The target is a MarR family transcriptional regulator from Pseudonocardiaceae.

Target sequence: MTASTLSHRDVEFLKAVADGRVELTASSEPHVYVDGLSCCDQFGARLLIHAGLVRRVPGNGSRIPAKLTDAGRDAIR

Starting nanobody, numbered sequentially like the target: QVQLVESGGGLVQPGGSLRLSCAASGITLSDKDVGWYRQAPGKQRELVARSLFGGITAYADSVKGRFTISRDNDKSTVYLQMNSLKPEDTAVYYCNIQSLTGGGRVELESWGQGTQVTVSS

Computed backbone of the complex, before any changes:
């Protein structure tokens, strides 16, 4: 997935990640939370994670804060 | 002056449906995040549904699949459709509107006064 293929919702999700509003579970198919709530579009969010735009911050716990990668930050410029 | 007025609450039997409305005045919704909270007697207020201005929605696990948040920006109104209601959904429901600055900090936040929902046979 490239910046030219990102939907408006994809960009909004990446901005929410940048704002510290997103948490992920540790699994290889993570469950996605926004503001502590279960995100409705789990599939779309996981595509952005697998595309290398979002990573988990190393740490403890069942829900792990998400951050943008450099590619993710560039995608929402 | 921002004012939020909730309506649509009431008494309903288990399995029933209600649609809550939140009429906002003095504020533009199109660039705001909106949410519904509820508070049952003796419990902390909890966020049950959120709609980010860009279209992302999220729900508490206890209501996912039963509740749907929506908005009509042209009418400055936020909705919560509640289906398959259960006694544990009994609470005062509050509408919430936020704008955030960069870094996720809340810049503006407004609350309604709440509307009672009672689910009882």
């Amino acid at each position: 997935m490239t910046a030219s293929t990102l939907s408006h919702r994809d960009v909004e999700f990446l901005k929410a990640v940048a704002d510290g509003r997103v948490e992920l579970t540790a699994s290889s198919e993570p469950h996605v939370y926004v503001d502590g709530l279960s995100c409705c579009d789990q599939f779309g969010a996981r595509l952005l994670i697998h595309a290398g735009l979002v990573r988990r911050v190393p740490g403890n716990g069942s829900r792990i804060p998400a951050k943008l990668t450099d590619a993710g930050r560039d995608a929402i410029r | 002056q921002v004012q939020l007025v909730e309506s649509g609450g009431g008494l309903v039997q288990p399995g029933g449906s209600l649609r809550l409305s939140c009429a906002a005045s003095g504020i533009t919704l199109s660039d705001k995040d909106v949410g519904w909270y509820r508070q049952a007697p003796g419990k902390q207020r909890e966020l049950v549904a959120r709609s980010l201005f860009g279209g992302i929605t999220a729900y508490a696990d206890s209501v996912k699949g039963r509740f749907t948040i929506s908005r009509d920006n042209d009418k400055s109104t936020v909705y919560l459709q509640m289906n398959s209601l259960k006694p544990e959904d009994t609470a005062v429901y509050y509408c919430n509107i936020q704008s955030l600055t960069g870094g996720g900090r809340v810049e503006l936040e407004s609350w309604g006064q709440g509307t009672q929902v009672t689910v009882s046979s």

Every structure and binding effect described here comes from computation, and none from measurement.

The first variant is Phe53→Lys + Gln98→Gly. Phe53, in the binder's CDR2 loop, only grazes the target's Glu12, and Gln98 in CDR3 has no lasting contact. When the pair is introduced, the predicted complex is tighter. Lys53 packs against Glu12, Gly98 stays out of contact, and the binder's Asp33 and Leu52 no longer meet Glu12. A positive side chain plausibly suits this acidic spot, as does less repulsion from Asp33, but neither replacement is tested alone. Both go into the parent sequence, the best design so far.

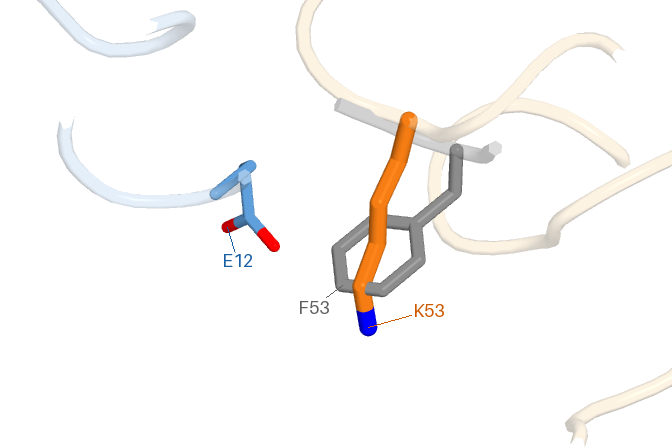
Phe53→Lys beside the target's Glu12, with the old side chain gray, the new one orange and target residues blue. Throughout, dashed lines are the polar contacts of just the one model drawn; a bond that most other predictions lack is treated as absent in the text.

Gly54→Pro + Ala58→Arg changes two small CDR2 residues. Gly54 brushes the target's His8, Arg9 and Glu12, while Ala58 rests on its Leu37. With these replacements, the binder is predicted to hold the target far less firmly, and no reliable pose emerges. Proline restricts the backbone and arginine needs much more room than alanine, so either could be responsible.

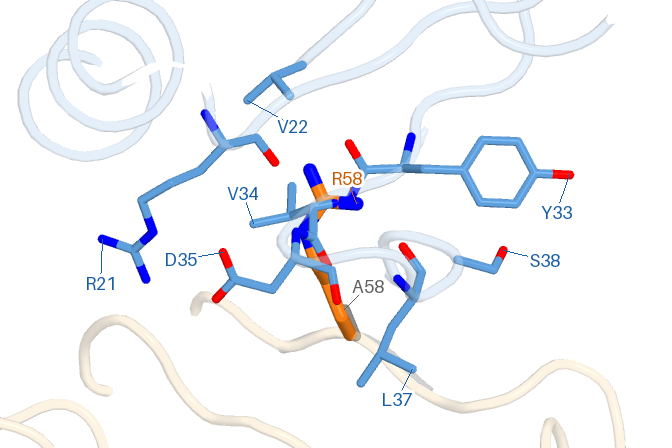
Ala58→Arg, overlaid on the parent's pose, near the target's Val34, Asp35, Leu37 and Ser38.

Gly54→Ile alters only the glycine that skims the target's His8, Arg9 and Glu12. Once it is introduced, the modelled interaction weakens sharply, even though Ile54 packs against His8 and Glu12. The loop may need a backbone shape that favors glycine, or there may be too little room for a side chain.

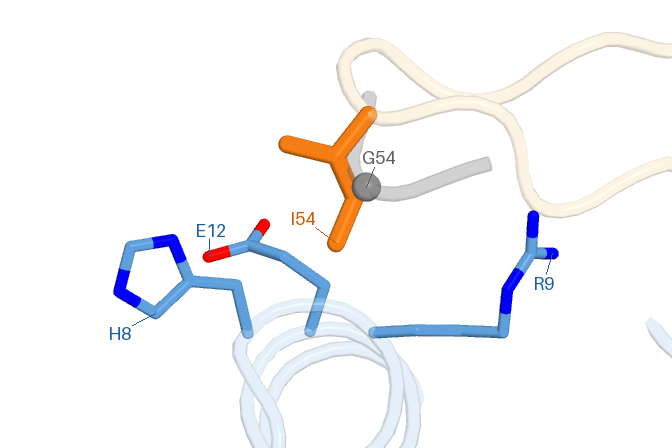
Gly54→Ile with the target's His8, Arg9 and Glu12.

Leu108→Phe falls in CDR3, at a position with no steady target contact. The predicted interface is about as good as that of the parent sequence. Phe108 does not engage the target either, which probably explains the indifference, and leucine stays.

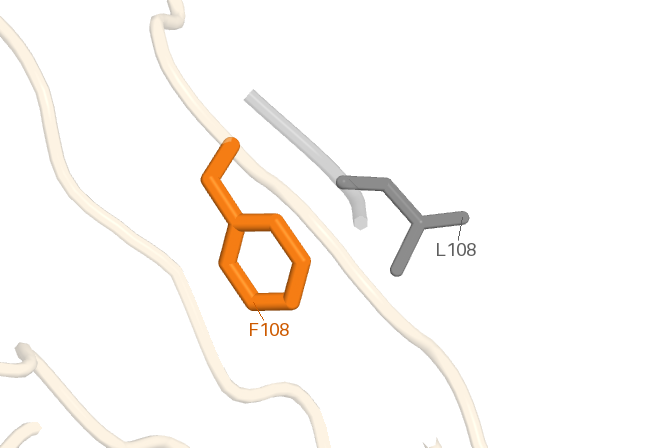
Leu108→Phe, with the old binder overlaid on the new pose and no target residue close enough to draw.

Ala58→Ile enlarges the binder side chain that lies against the target's Leu37. As I read the prediction, this is a large loss for binding, and the binder finds no dependable pose. Its neighbors Thr57 and Tyr59 normally make backbone hydrogen bonds to the target's Cys40 and Ser38. Chains that close together probably leave space for little more than a methyl group.

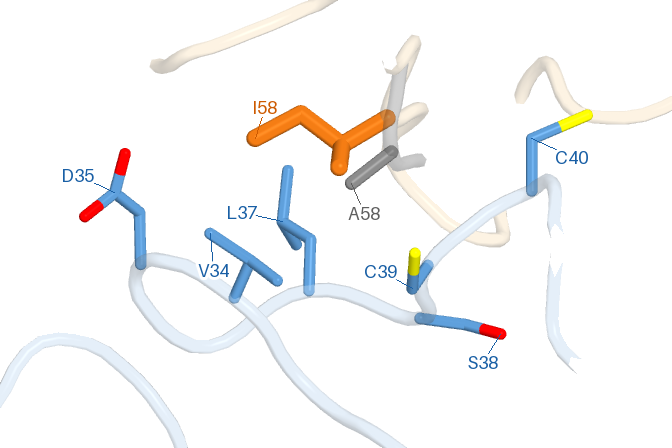
Ala58→Ile beside the target's Val34, Asp35 and Leu37 through Cys40.

Arg50→Lys replaces a CDR2 residue that forms a salt bridge with the target's Asp35 while sitting near its like-charged Arg21. When lysine is introduced, the computed complex is about as tight as before. Lys50 keeps both charge interactions and packs on Asp35, while the binder's Leu52 loses touch with Arg21. Either positive residue seems to serve, and the parent sequence keeps arginine.

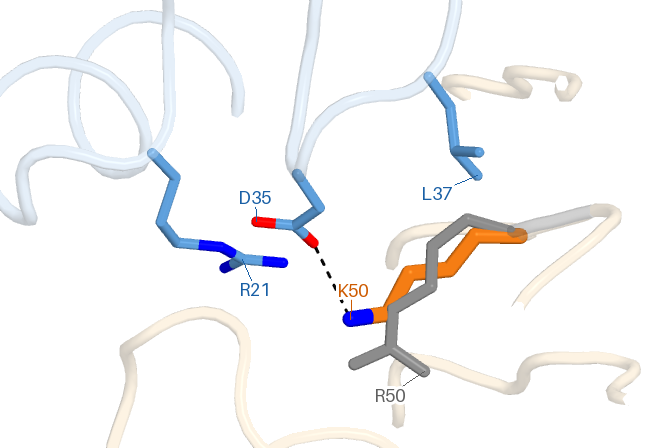
Arg50→Lys with the target's Arg21, Asp35 and Leu37.

In Asp33→Phe + Gly102→Val, the old CDR1 aspartate forms a salt bridge with the target's Arg21, and the CDR3 glycine lightly touches its Asp19. With both replaced, the binder's predicted grip is far weaker and its placement uncertain. Phenylalanine cannot supply the salt bridge, which is a likely cost, though valine could also disturb CDR3.

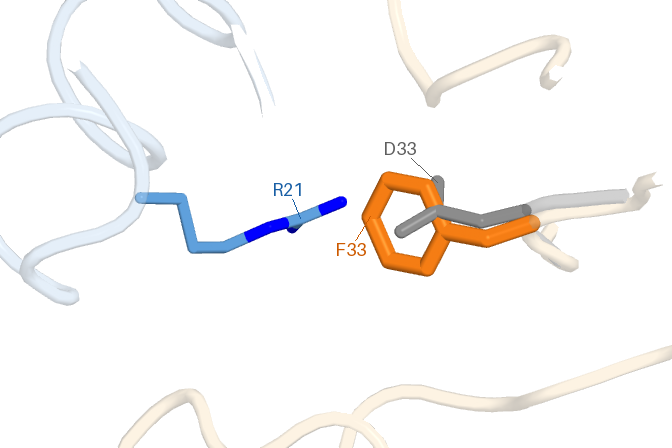
Asp33→Phe, overlaid on the parent's pose, beside the target's Arg21.

Gly54→Asp + Gly104→Asn gives side chains to two binder glycines. The first lies at the edge of the target's His8, Arg9 and Glu12, and the second, in CDR3, just reaches its Gly20. Once they are introduced, the computed interaction weakens greatly. Asp54 puts a negative charge near Glu12, and Asn104 makes no steady contact. Repulsion may add to the cost of losing Gly54, although the two effects cannot be separated from that of Asn104.

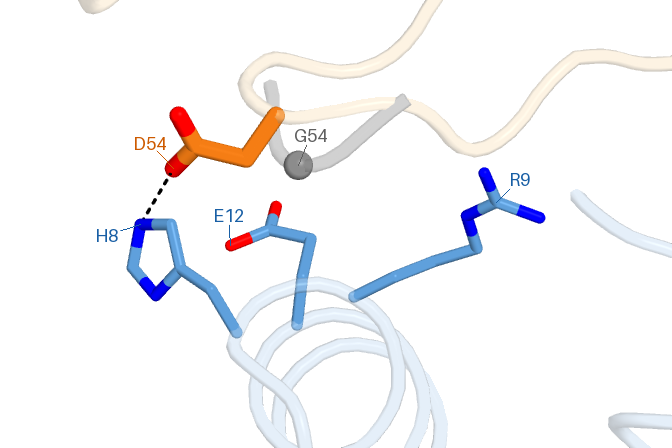
Gly54→Asp near the target's His8, Arg9 and Glu12.

Leu100→Phe swaps a CDR3 side chain that packs on the target's Arg21 and Asp35. The modelled interface comes out better than that of the parent sequence. Yet Phe100 only grazes the target's Asp19 in this structure, so the contacts do not explain the gain. The replacement is carried forward.

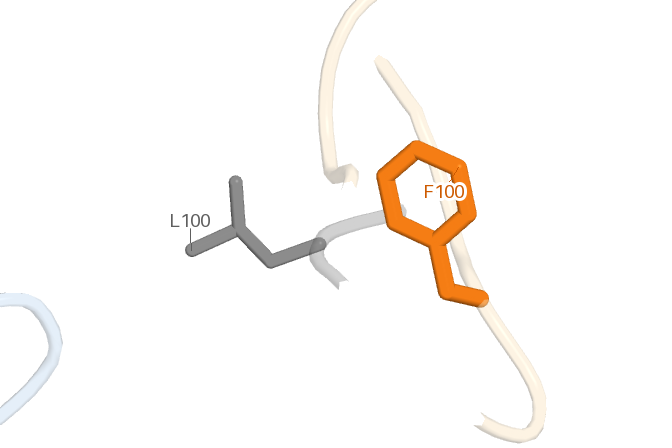
Leu100→Phe, with the old binder overlaid on the new pose and no target residue close enough to draw.

Leu52→Val + Ile56→Asp involves two hydrophobic CDR2 residues. Leu52 lies against the target's Arg21 and Val34, and Ile56 against its Glu12 and Phe13. To my eye, the prediction is a heavy loss for binding, with no convincing pose. Valine may be too short to reach, and aspartate would bring a negative charge beside both Glu12 and an aromatic ring. Either could do the damage.

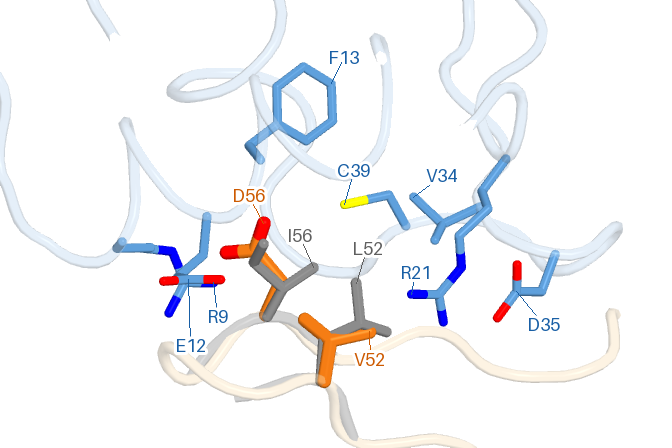
Leu52→Val + Ile56→Asp, overlaid on the parent's pose, near the target's Arg9, Glu12, Phe13, Arg21 and Val34.

Ala58→Pro + Tyr59→Leu changes the CDR2 residue resting on the target's Leu37 and the one that pairs backbones with its Ser38. When they are introduced, the predicted complex is much weaker. Pro58 touches the target's Val34 and Leu37, and Leu59 keeps the Ser38 bond. However, the binder's Thr57 and Lys64 lose their hydrogen bonds to the backbone of Cys40 and Cys39, and Leu52 leaves Val34. Proline may distort this paired stretch, though leucine could contribute.

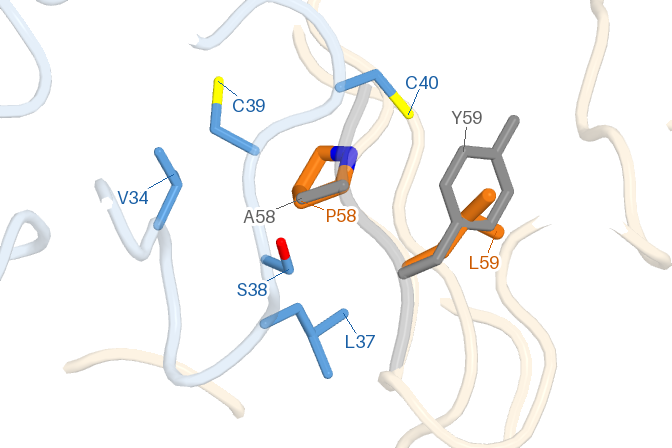
Ala58→Pro + Tyr59→Leu with the target's Val34 and Leu37 through Cys40.

Tyr59→Glu changes just the binder residue whose backbone bonds to the target's Ser38. With glutamate, the binder is expected to hold the target about as firmly. Glu59 preserves the bond and adds packing on the target's Cys40. The backbone appears to matter more than the side chain here, and tyrosine is retained.

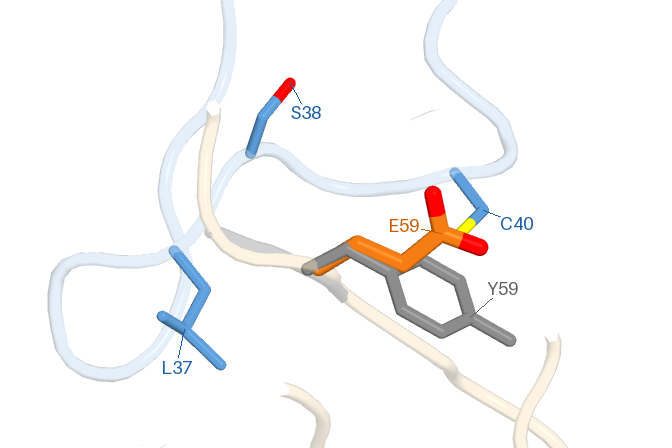
Tyr59→Glu with the target's Leu37, Ser38 and Cys40.

Gly54→Asn puts a neutral, polar side chain on the glycine bordering the target's His8, Arg9 and Glu12. Once it is introduced, the predicted interaction weakens, though less than with isoleucine. Asn54 packs on Glu12 and hydrogen bonds to it, and the binder's Arg50 gains packing on Asp35, but Lys53 loses its contact with Glu12. The new bond may only partly repay the loss of glycine's small size or flexibility.

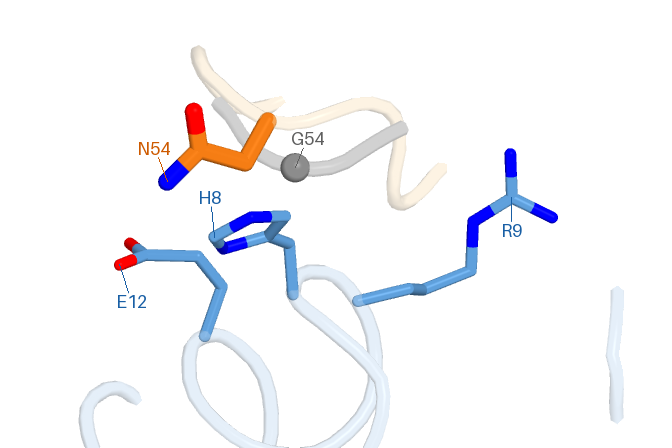
Gly54→Asn with the target's His8, Arg9 and Glu12.

Phe100→Tyr adds a hydroxyl to the CDR3 ring that brushes the target's Asp19. The computed interface is roughly level with that of the parent sequence. Tyr100 hydrogen bonds to the backbone of Asp19 and packs on Asp19 and Arg21, while the binder's Arg50 packs on Asp35. These additions bring no clear benefit, perhaps because the hydroxyl must give up water to form its bond. Phenylalanine stays.

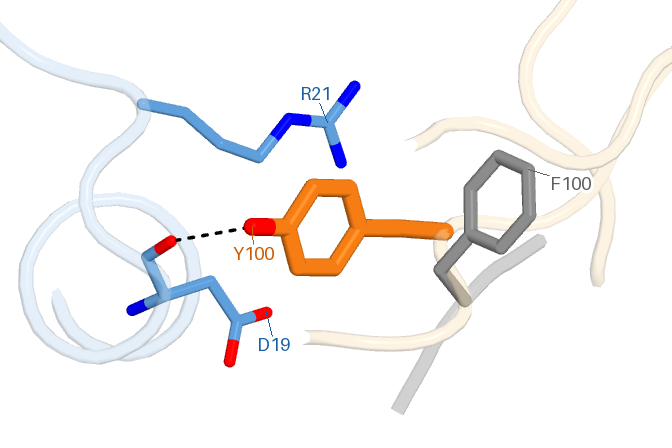
Phe100→Tyr with the target's Asp19 and Arg21.

Val34→Pro concerns the binder's own Val34, in CDR1, which makes no steady target contact. The way I see it, the prediction is a gain for binding. Pro34 makes no contact either, but the binder's Phe100 now packs on the target's Asp35. The effect is presumably indirect, with proline perhaps reshaping or stiffening the neighboring loops. It joins the parent sequence.

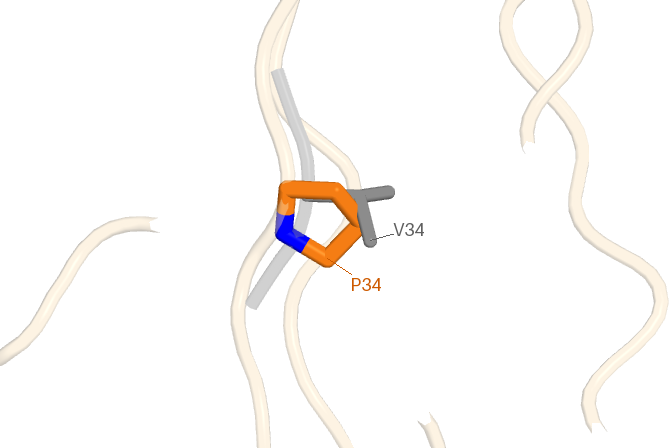
The binder's Val34→Pro, with no target residue close enough to draw.

Leu52→Tyr puts a ring in place of the CDR2 leucine lying on the target's Arg21 and Val34. When it is introduced, the modelled complex is far weaker. Tyr52 keeps those contacts, packs on Asp35, and hydrogen bonds to both Asp35 and the backbone of the target's Val34. Meanwhile the binder's Phe100 shifts from Asp35 to Asp19. The larger ring may crowd the site, at a cost the new bonds do not cover.

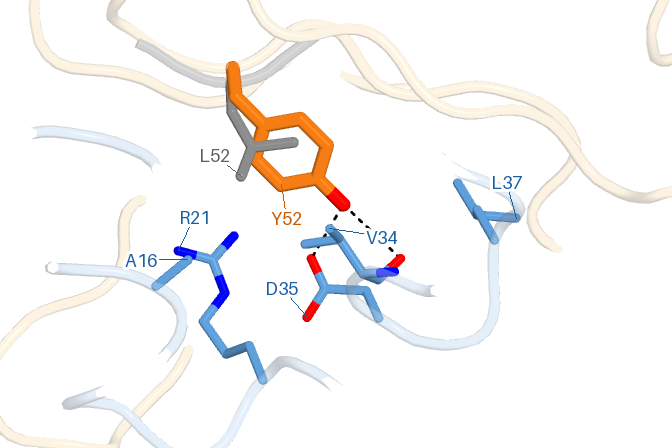
Leu52→Tyr among the target's Ala16, Arg21, Val34, Asp35 and Leu37.

Thr57→Ile replaces the CDR2 residue whose backbone pairs with the target's Cys40. With isoleucine, the binder's predicted hold is essentially unchanged. Ile57 keeps the hydrogen bond and packs on Cys40, while the binder's Ile56 and Lys64 lose packing on Arg9 and Ser38, respectively. These changes may cancel, and threonine remains.

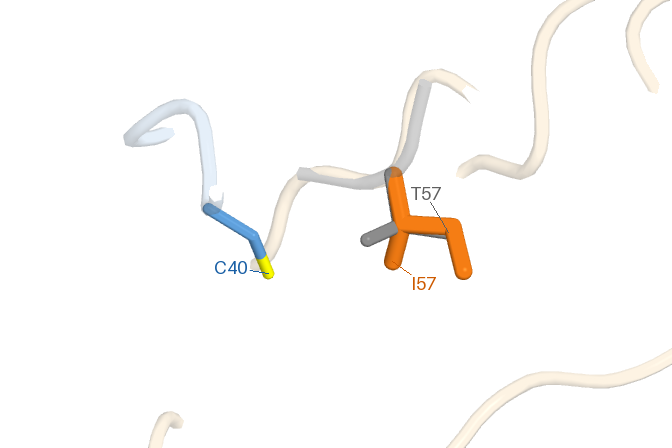
Thr57→Ile beside the target's Cys40.

Ile56→Arg + Ala58→Thr alters the binder residues on either side of Thr57. Ile56 packs on the target's Arg9, Glu12 and Phe13, and Ala58 on its Leu37. Once both are introduced, the predicted interaction weakens severely, leaving no trustworthy pose. Arginine could be repelled by Arg9, and threonine branches just where isoleucine did at position 58. The blame cannot be divided.

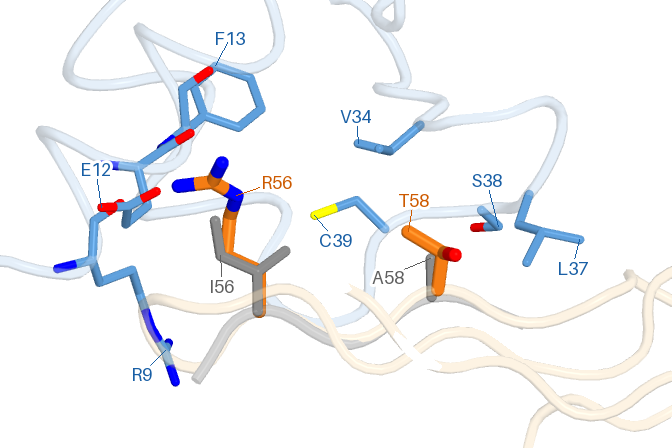
Ile56→Arg + Ala58→Thr, overlaid on the parent's pose, near the target's Arg9, Glu12, Phe13 and Leu37.

Ala58→Phe + Phe100→Arg changes the binder's contact with the target's Leu37, along with the CDR3 ring that now lies on Arg21 and Asp35. The predicted interface is far worse than that of the parent sequence, and the binder has no well-defined position. A ring at 58 probably does not fit, and Arg100 would add positive charge near Arg21, so both are suspects.

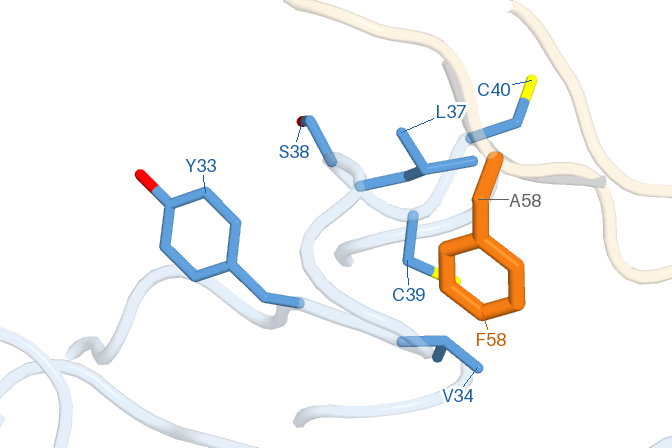
Ala58→Phe, overlaid on the parent's pose, near the target's Tyr33, Val34 and Leu37 through Cys40.

The best design overall carries Val34→Pro + Phe53→Lys + Gln98→Gly + Leu100→Phe. It is predicted to bind far better than the starting nanobody, and its interface is modelled with confidence.

Final sequence: QVQLVESGGGLVQPGGSLRLSCAASGITLSDKDPGWYRQAPGKQRELVARSLKGGITAYADSVKGRFTISRDNDKSTVYLQMNSLKPEDTAVYYCNIGSFTGGGRVELESWGQGTQVTVSS

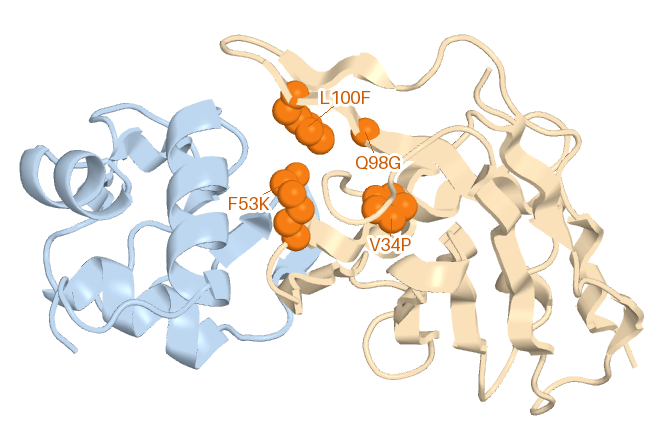
The final complex, with the target pale blue, the binder pale orange and the side chains that differ from the start as orange spheres.

For this target, the predictions favor a binder whose CDR2 lies close against the stretch from Leu37 to Cys40. Binder positions 57 and 59 supply backbone hydrogen bonds and tolerate other side chains, while framework Leu47 packs on the target's Leu37 and Lys64 bonds to its Ser38 and Cys39. Alanine at 58 and glycine at 54 are best left alone, since every variant that changes either is predicted to bind less well.

Around that core, the predictions favor medium-sized hydrophobic side chains, with Leu52 on the target's Arg21 and Val34, and Ile56 on its Arg9, Glu12 and Phe13. The preferred charges are complementary: Asp33 facing Arg21, arginine or lysine at 50 facing Asp35, and Lys53 beside Glu12, though the benefit of Lys53 is seen only together with Gly98. Phenylalanine or tyrosine at 100 and proline at 34 are also favored.

The things to avoid are bulk at binder positions 52, 54 and 58 and, more tentatively, negative charge near the target's Glu12 or loss of the salt bridge to its Arg21. Extra contacts alone are a poor guide, as several variants gain them with no gain in predicted binding.